# Substitutions in a nanobody against a phage tail assembly chaperone

The target is the phage tail assembly chaperone protein (E, or 41 or 14) from Pseudomonadaceae, or possibly one domain of it.

Target sequence: MLQDELTITLSKPITIGAGDAALVYEKLELREPTAGELEKASRADTSVGVAINLIQMIAKIPRAAAEKIGQRDLARANEFFGAFTSGQSAAEAGQS

Starting nanobody: QVQLQESGGGLVQAGGSLRLSCAASGRTLRDDIMGWFRQAPGKEREFVAAIDYSGSVTNYADSVKGRFTISRDNAKNTVYLQMNSLKPEDTAVYYCAAEDVSNDPGSTRYWGQGTQVTVSS

The two are predicted to dock like this:
Amino acid sequence: MLQDELTITLSKPITIGAGDAALVYEKLELREPTAGELEKASRADTSVGVAINLIQMIAKIPRAAAEKIGQRDLARANEFFGAFTSGQSAAEAGQS
Amino acid sequence: QVQLQESGGGLVQAGGSLRLSCAASGRTLRDDIMGWFRQAPGKEREFVAAIDYSGSVTNYADSVKGRFTISRDNAKNTVYLQMNSLKPEDTAVYYCAAEDVSNDPGSTRYWGQGTQVTVSS
């Protein structure tokens, strides 16, 4: 059945920032995007950039963190987003 | 250029509480890790707490966990440090810091001028 939310535990935690002040991101908390979020994410120059934008907005993490997401975890996020539509989702647009 | 101005320091009895504020000017801090560091006389500056723009991802030094809380109000471009159950070893100059991570790993850290916190026994 369609899941409304998904928490992805990152296969490798992402560290952003320097030294002792660094912040560690261990999970992505995802939900169904709004139409506005899909539109804004779709402004990226590349299909991967669209996915990064969408995760950045929905999971509420810095761009630098979103850019460090491993391909395995990115694929899980894209599968989740694609489940909400059969056509023009940001994840499916990024694959076109 | 970002400018950081700390306030709220002072003299307080052990076991007391104090709230520090850090007002940022010059730019909006959307991609910054904001934080607090402290430096006691004769010691190196040490990390206290950090918070991302969302307010939901934080980090604390072990010595302050459970006693200090970092928070931020993005509408006011201001970061707070609520310090509870203060101990004499918390005595230090407290510095606000902003780390611009938009170009990580080439991030840049900016410092305020500091505010004195003195905890008497």

All structures and binding outcomes here come from computation, and none has been measured.

## Trial 1

Q: Binder Asp52 in CDR2 hydrogen-bonds to target Tyr25, and binder Asp104 in CDR3 forms a salt bridge with target Lys68. What does D52N+D104L do?

A: It brings a large predicted loss against the starting design. No reliable pose emerges, perhaps because both substitutions remove a carboxylate that had a polar partner.

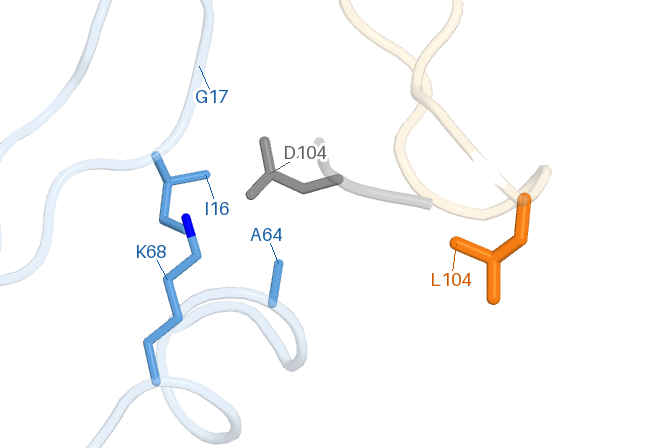
D104L overlaid on the earlier pose, with the old side chain gray, the new one orange, and target Ile16, Gly17, Ala64 and Lys68 blue. Throughout, dashed lines are the polar contacts of just the one model drawn; the text counts only contacts that most of the models share.

## Trial 2

Q: Binder Ser54 rests against target Lys60, while binder Arg109 hydrogen-bonds to the backbone of target Ala18. How does S54D+R109N fare?

A: The calculation strongly disfavors it and cannot place the binder with confidence. An acid near lysine looks attractive, but asparagine may fall short of the backbone that arginine reaches.

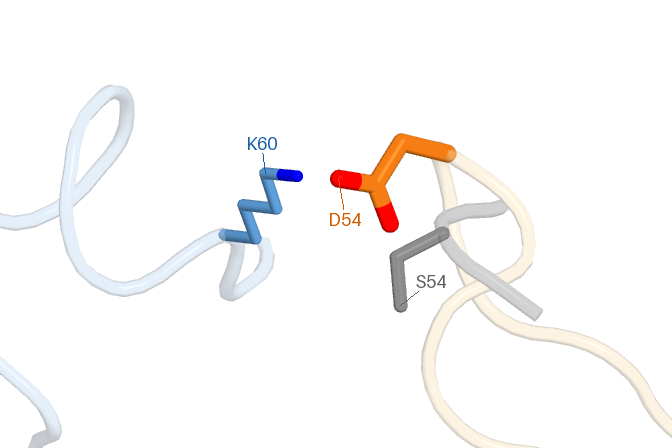
S54D beside target Lys60.

## Trial 3

Q: In CDR2, Ile51 grazes target Leu23, and Asn59 hydrogen-bonds to the target backbone at Asp20 and Ala22. What follows from I51V+N59D?

A: A weaker binder is expected. Binder Val51 keeps the faint contact, but Asp59 loses the hydrogen bonds. Aspartate lacks asparagine's amide donor and may also be repelled by target Asp20.

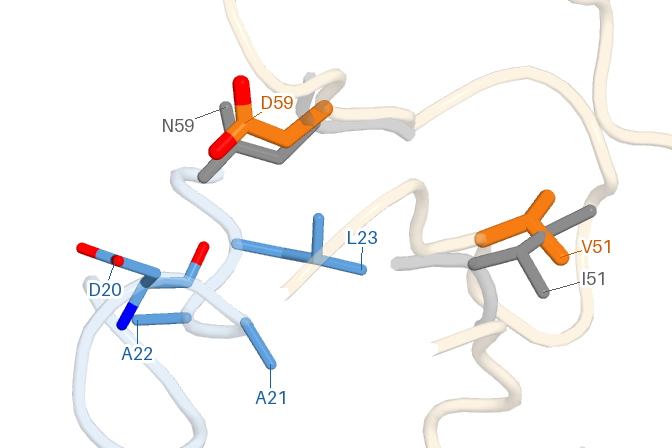
I51V+N59D with target Asp20, Ala21, Ala22 and Leu23.

## Trial 4

Q: Binder Ala50 sits against target Ala21, and binder Thr58 brushes target Leu23. What about A50N+T58S?

A: This is a predicted loss, with an uncertain pose. A larger, polar asparagine may fit poorly where two alanines meet.

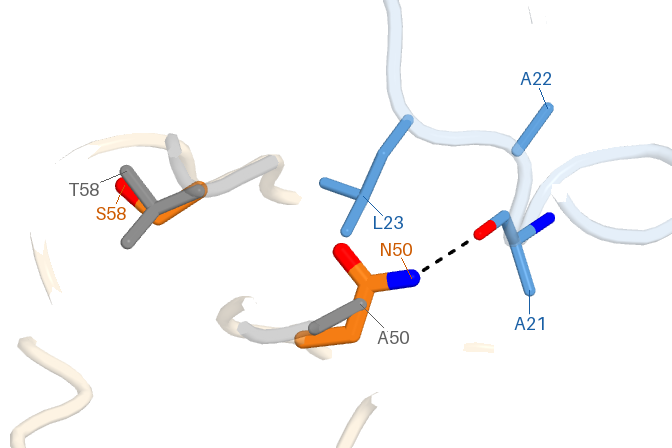
A50N+T58S with target Ala21, Ala22 and Leu23.

## Trial 5

Q: Binder Ile33 in CDR1 touches target Ile16 and Leu23. In CDR2, Ala50 meets target Ala21, Asp52 bonds to target Tyr25, and Val57 lies against target Leu23 and Tyr25. How does I33F+A50L+D52K+V57L compare?

A: It is heavily disfavored by the calculation, with no dependable pose. Every side chain grows and one reverses charge, so crowding is plausible.

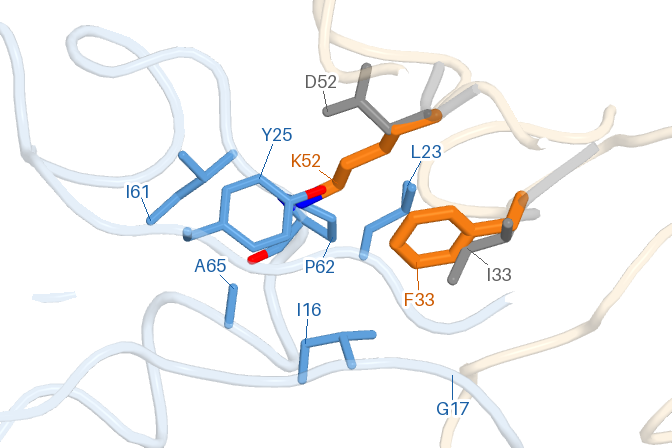
I33F+D52K overlaid on the earlier pose, near target Ile16, Leu23, Tyr25 and Pro62.

## Trial 6

Q: Binder Ile33 and Val101 both contact target Ile16, binder Asp52 bonds to target Tyr25, and binder Thr58 skims target Leu23. What comes of I33E+D52Y+T58D+V101I?

A: A much weaker binder is expected, and its placement is unresolved. Putting a charge against the target's hydrophobic Ile16 and Leu23 is one possible cost.

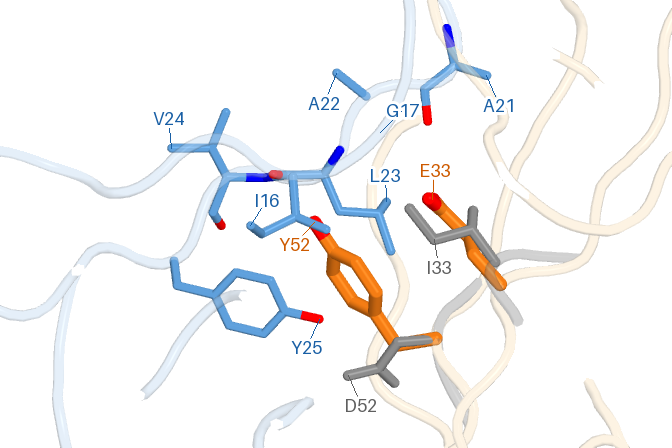
I33E+D52Y overlaid on the earlier pose, near target Ile16, Leu23 and Tyr25.

## Trial 7

Q: Binder Asp31 and Thr58 only lightly touch target Arg63 and Leu23, respectively. What does D31Y+T58V change?

A: The calculation disfavors it. Binder Val58 still grazes the target, but Tyr31 finds no lasting partner. Binder Glu99 loses its packing against target Gly17 and binder Asp104 its salt bridge, suggesting an indirect shift of CDR3.

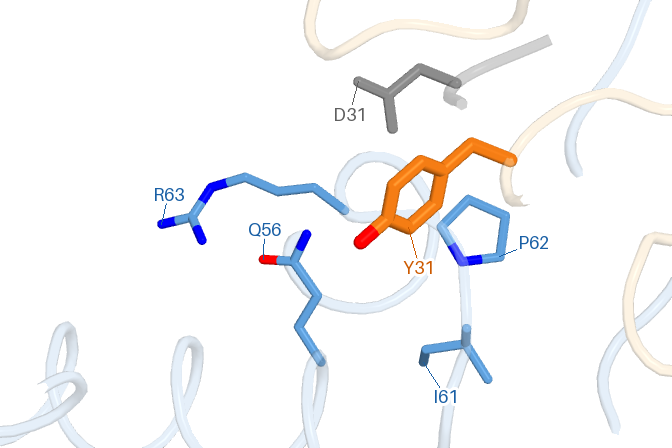
D31Y with target Gln56, Ile61, Pro62 and Arg63.

## Trial 8

Q: In CDR3, Asp104 pairs with target Lys68, and Ser107 has no consistent contact. How does D104W+S107T fare?

A: It gives a predicted gain and becomes the running best. Binder Trp104 lies against target Ile16, Gly17 and Ala64, and binder Thr107 brushes target Ala18. Nonpolar packing may offset the lost salt bridge, though either substitution could supply the gain.

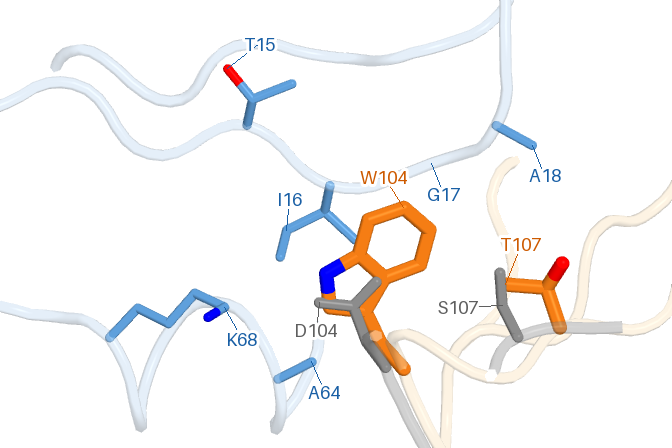
D104W+S107T with target Ile16, Gly17, Ala18, Ala64 and Lys68.

## Trial 9

Q: Binder Ile33 contacts target Ile16 and Leu23, and binder Ser54 meets target Lys60. What happens with I33M+S54E?

A: The predicted loss is large, and no convincing pose is found. Flexible methionine may fill the hydrophobic patch less well than branched isoleucine, and again an acid near target Lys60 fails to rescue the pair.

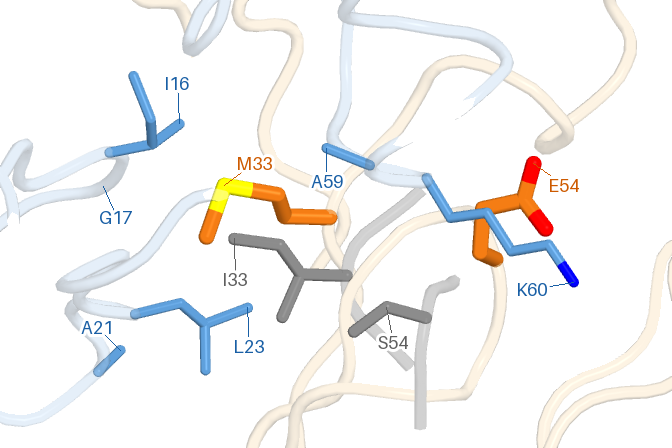
I33M+S54E with target Ile16, Leu23 and Lys60.

## Trial 10

Q: Binder Val57 leans on target Leu23 and Tyr25, and binder Arg109 bonds to target Ala18's backbone. What does V57I+R109H do?

A: It is expected to bind much more weakly. Without a trustworthy pose, extra bulk at 57 and shorter reach at 109 remain guesses at the cause.

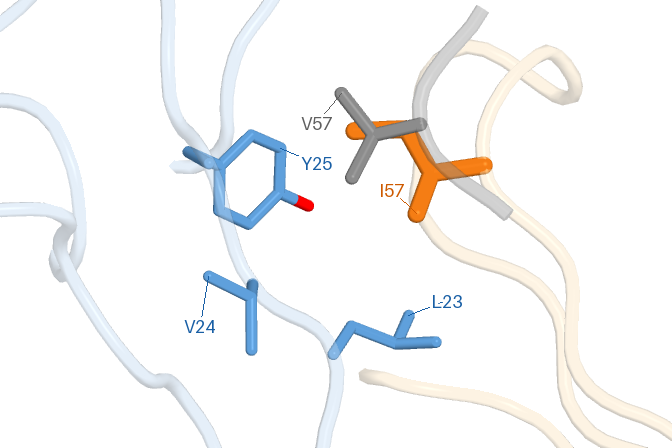
V57I with target Leu23, Val24 and Tyr25.

## Trial 11

Q: Neither Tyr53 nor Ser56 in CDR2 steadily touches the target. How does Y53R+S56N compare?

A: The calculation strongly disfavors it. Binder Arg53 has no stable partner, binder Asn56 grazes target Glu29, and binder Glu99 loses its packing against target Gly17. These small changes do not explain so large a loss.

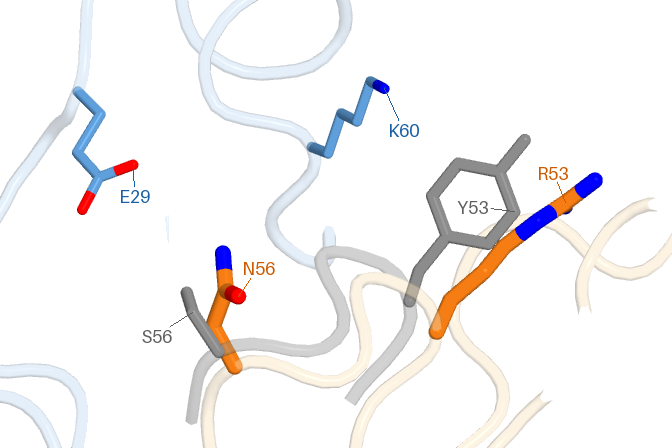
Y53R+S56N with target Glu29 and Lys60.

## Trial 12

Q: Binder Ser54 touches target Lys60, while binder Ser56 lacks a steady contact. Binder Asn59 bonds to the target backbone at Asp20 and Ala22, as binder Glu99 does at Ala18. What about S54W+S56T+N59F+E99R?

A: A large predicted loss follows, leaving the pose in doubt. Replacing both of these hydrogen-bonding residues may release the target loop.

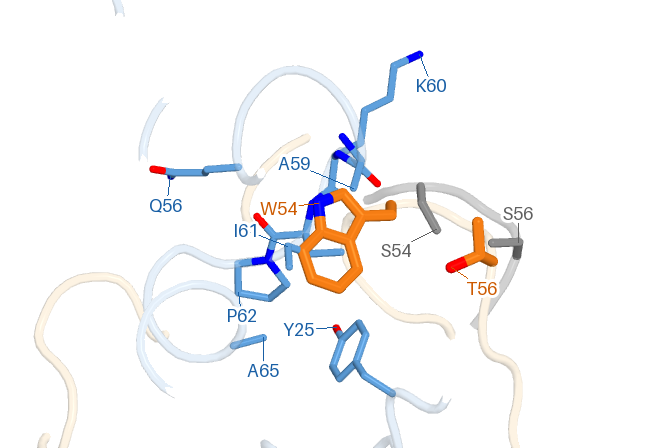
S54W+S56T overlaid on the earlier pose, near target Tyr25, Lys60, Ile61 and Pro62.

## Trial 13

Q: Binder Ile33, Asp52 and Val57 together cover target Ile16, Leu23 and Tyr25, and binder Trp104 meets target Ile16, Gly17 and Ala64. What follows from I33T+D52I+V57L+W104Y?

A: A far weaker binder is expected, with no reliable placement. Making 33 polar and 52 nonpolar may mismatch both with their partners, but the individual effects cannot be separated.

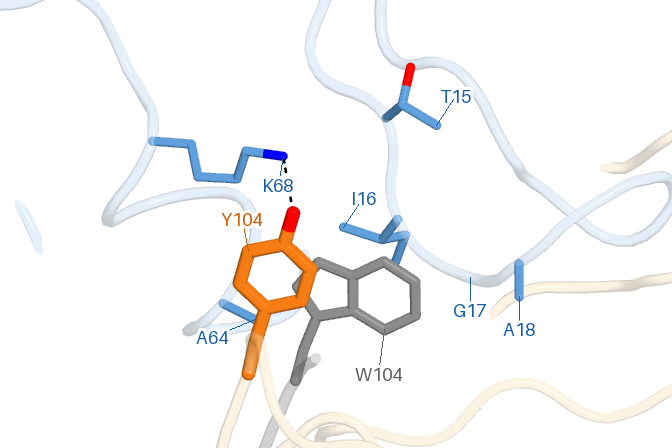
W104Y with target Ile16, Gly17, Ala64 and Lys68.

## Trial 14

Q: Binder Ile51 skims target Leu23, and binder Ser56 has no regular partner. What does I51H+S56T do?

A: It is favored by the calculation and becomes the running best. Binder His51 remains marginal, but Thr56 hydrogen-bonds to target Lys60's backbone, and binder Asp52 gains packing against target Leu23 and Pro62. Together the substitutions may seat CDR2 more snugly.

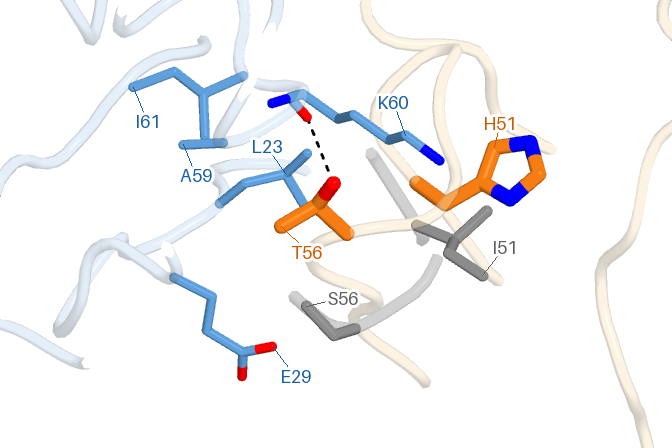
I51H+S56T with target Leu23, Ala59, Lys60 and Ile61.

## Trial 15

Q: Binder Arg30 grazes target Gln56, and binder Ser54 meets target Lys60. Binder Val57 contacts target Leu23 and Tyr25, and binder Trp104 covers target Ile16, Gly17 and Ala64. How does R30E+S54F+V57A+W104D fare?

A: A predicted gain makes it the running best. Binder Phe54 spreads over target Lys60, Ile61 and Pro62, binder Ala57 keeps valine's partners, and binder Glu30 brushes target Pro62. The restored Asp104 regains its salt bridge and bonds to target Gly17's backbone.

Elsewhere, binder Asp31 bonds to target Arg63's backbone, and binder Phe37 and Thr56 pick up target Ala21 and Tyr25, respectively. Binder Asp52 and Val101 lose their packing against target Leu23 and Ile16. The aromatic ring's broader contact and the added hydrogen bonds may both contribute.

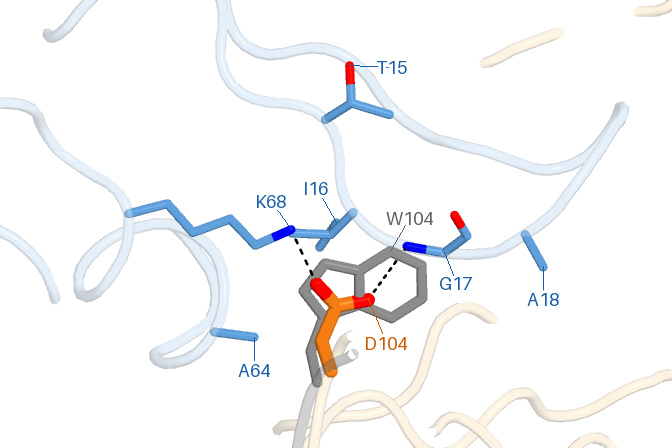
W104D with target Ile16, Gly17, Ala64 and Lys68.

## Trial 16

Q: Binder Asp52 bonds to target Tyr25 and touches Pro62, while binder Phe54 spans target Lys60 to Pro62. What comes of D52T+F54M?

A: It is strongly disfavored by the calculation, and the pose is unsettled. Every variant replacing binder Asp52 has fared badly, suggesting that its hydrogen bond matters, although it never changes alone.

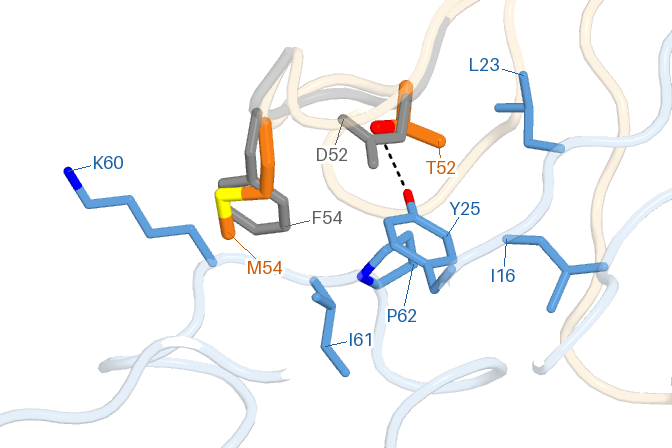
D52T+F54M with target Tyr25, Lys60, Ile61 and Pro62.

## Trial 17

Q: Binder Phe54 covers target Lys60 to Pro62, and binder Asp104 engages target Gly17 and Lys68. How does F54Y+D104W compare?

A: Predicted binding is essentially unchanged, so the running best stays. Binder Tyr54 contacts target Lys60 and Ile61, and binder Trp104 lies along target Ile16 to Ala18. Binder Asp31 loses its hydrogen bond and Phe37 its packing. Tryptophan's broad surface may roughly balance what is lost.

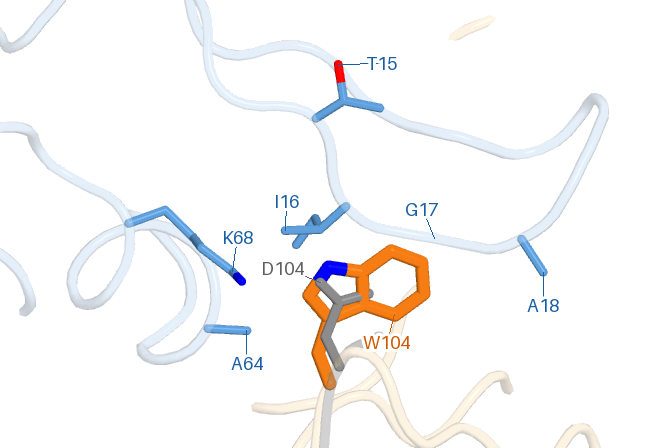
D104W with target Ile16, Gly17, Ala18 and Lys68.

## Trial 18

Q: Binder Glu30 lightly touches target Pro62, and binder Phe54 rests on target Lys60 to Pro62. What does E30R+F54S do?

A: A weaker binder is expected. Binder Arg30 has no lasting contact, and binder Ser54 reaches only target Lys60. Lost aromatic packing is the likelier cause, though the charge reversal could contribute.

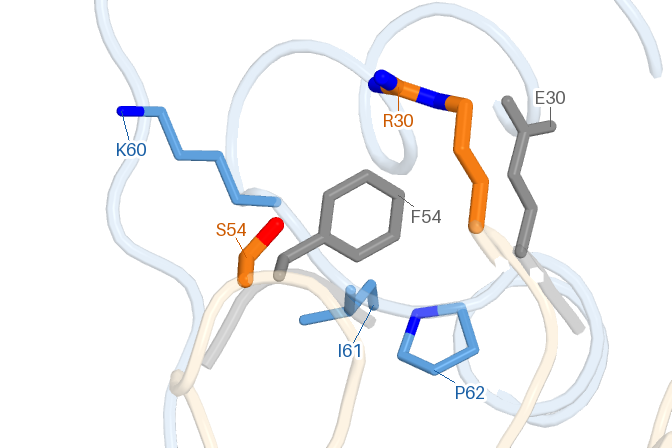
E30R+F54S with target Lys60, Ile61 and Pro62.

## What the target wants

The best design overall comes from trial 15. It carries R30E+I51H+S54F+S56T+V57A+S107T and is expected to be a much stronger binder than the start, with a confidently modelled interface.

Final nanobody: QVQLQESGGGLVQAGGSLRLSCAASGRTLEDDIMGWFRQAPGKEREFVAAHDYFGTATNYADSVKGRFTISRDNAKNTVYLQMNSLKPEDTAVYYCAAEDVSNDPGTTRYWGQGTQVTVSS

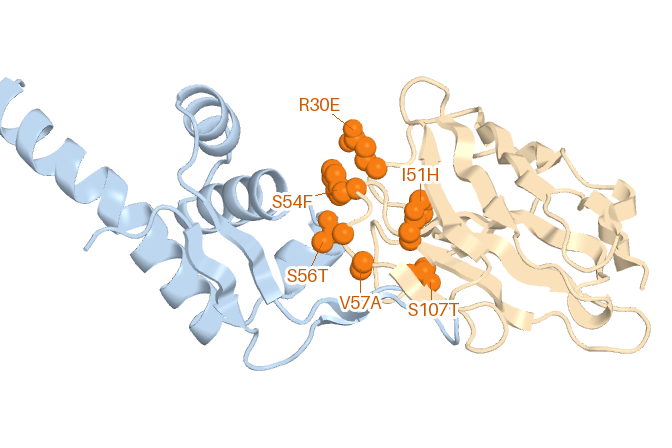
The final complex, with the target pale blue, the binder pale orange and side chains that differ from the start as orange spheres.

The predictions favor modestly sized nonpolar side chains, binder Ile33, Ala50 and Ala57, against target Ile16, Ala21, Leu23 and Tyr25, with framework Phe37 and Phe47 also meeting target Ala21. They favor keeping binder Asp52 bonded to target Tyr25 and placing an aromatic ring such as binder Phe54 over target Lys60 to Pro62.

Polar binder residues Asp31, Thr56, Asn59, Glu99 and Arg109 hold the target's backbone in the model. Binder position 104 appears to accept either aspartate for a salt bridge or tryptophan for packing.

The predictions discourage replacing binder Ile33, Asp52, Asn59 or Arg109, enlarging positions 50 or 57, and putting an acid at 54 merely because a lysine is near. Every trial combines substitutions, so each of these preferences remains an inference.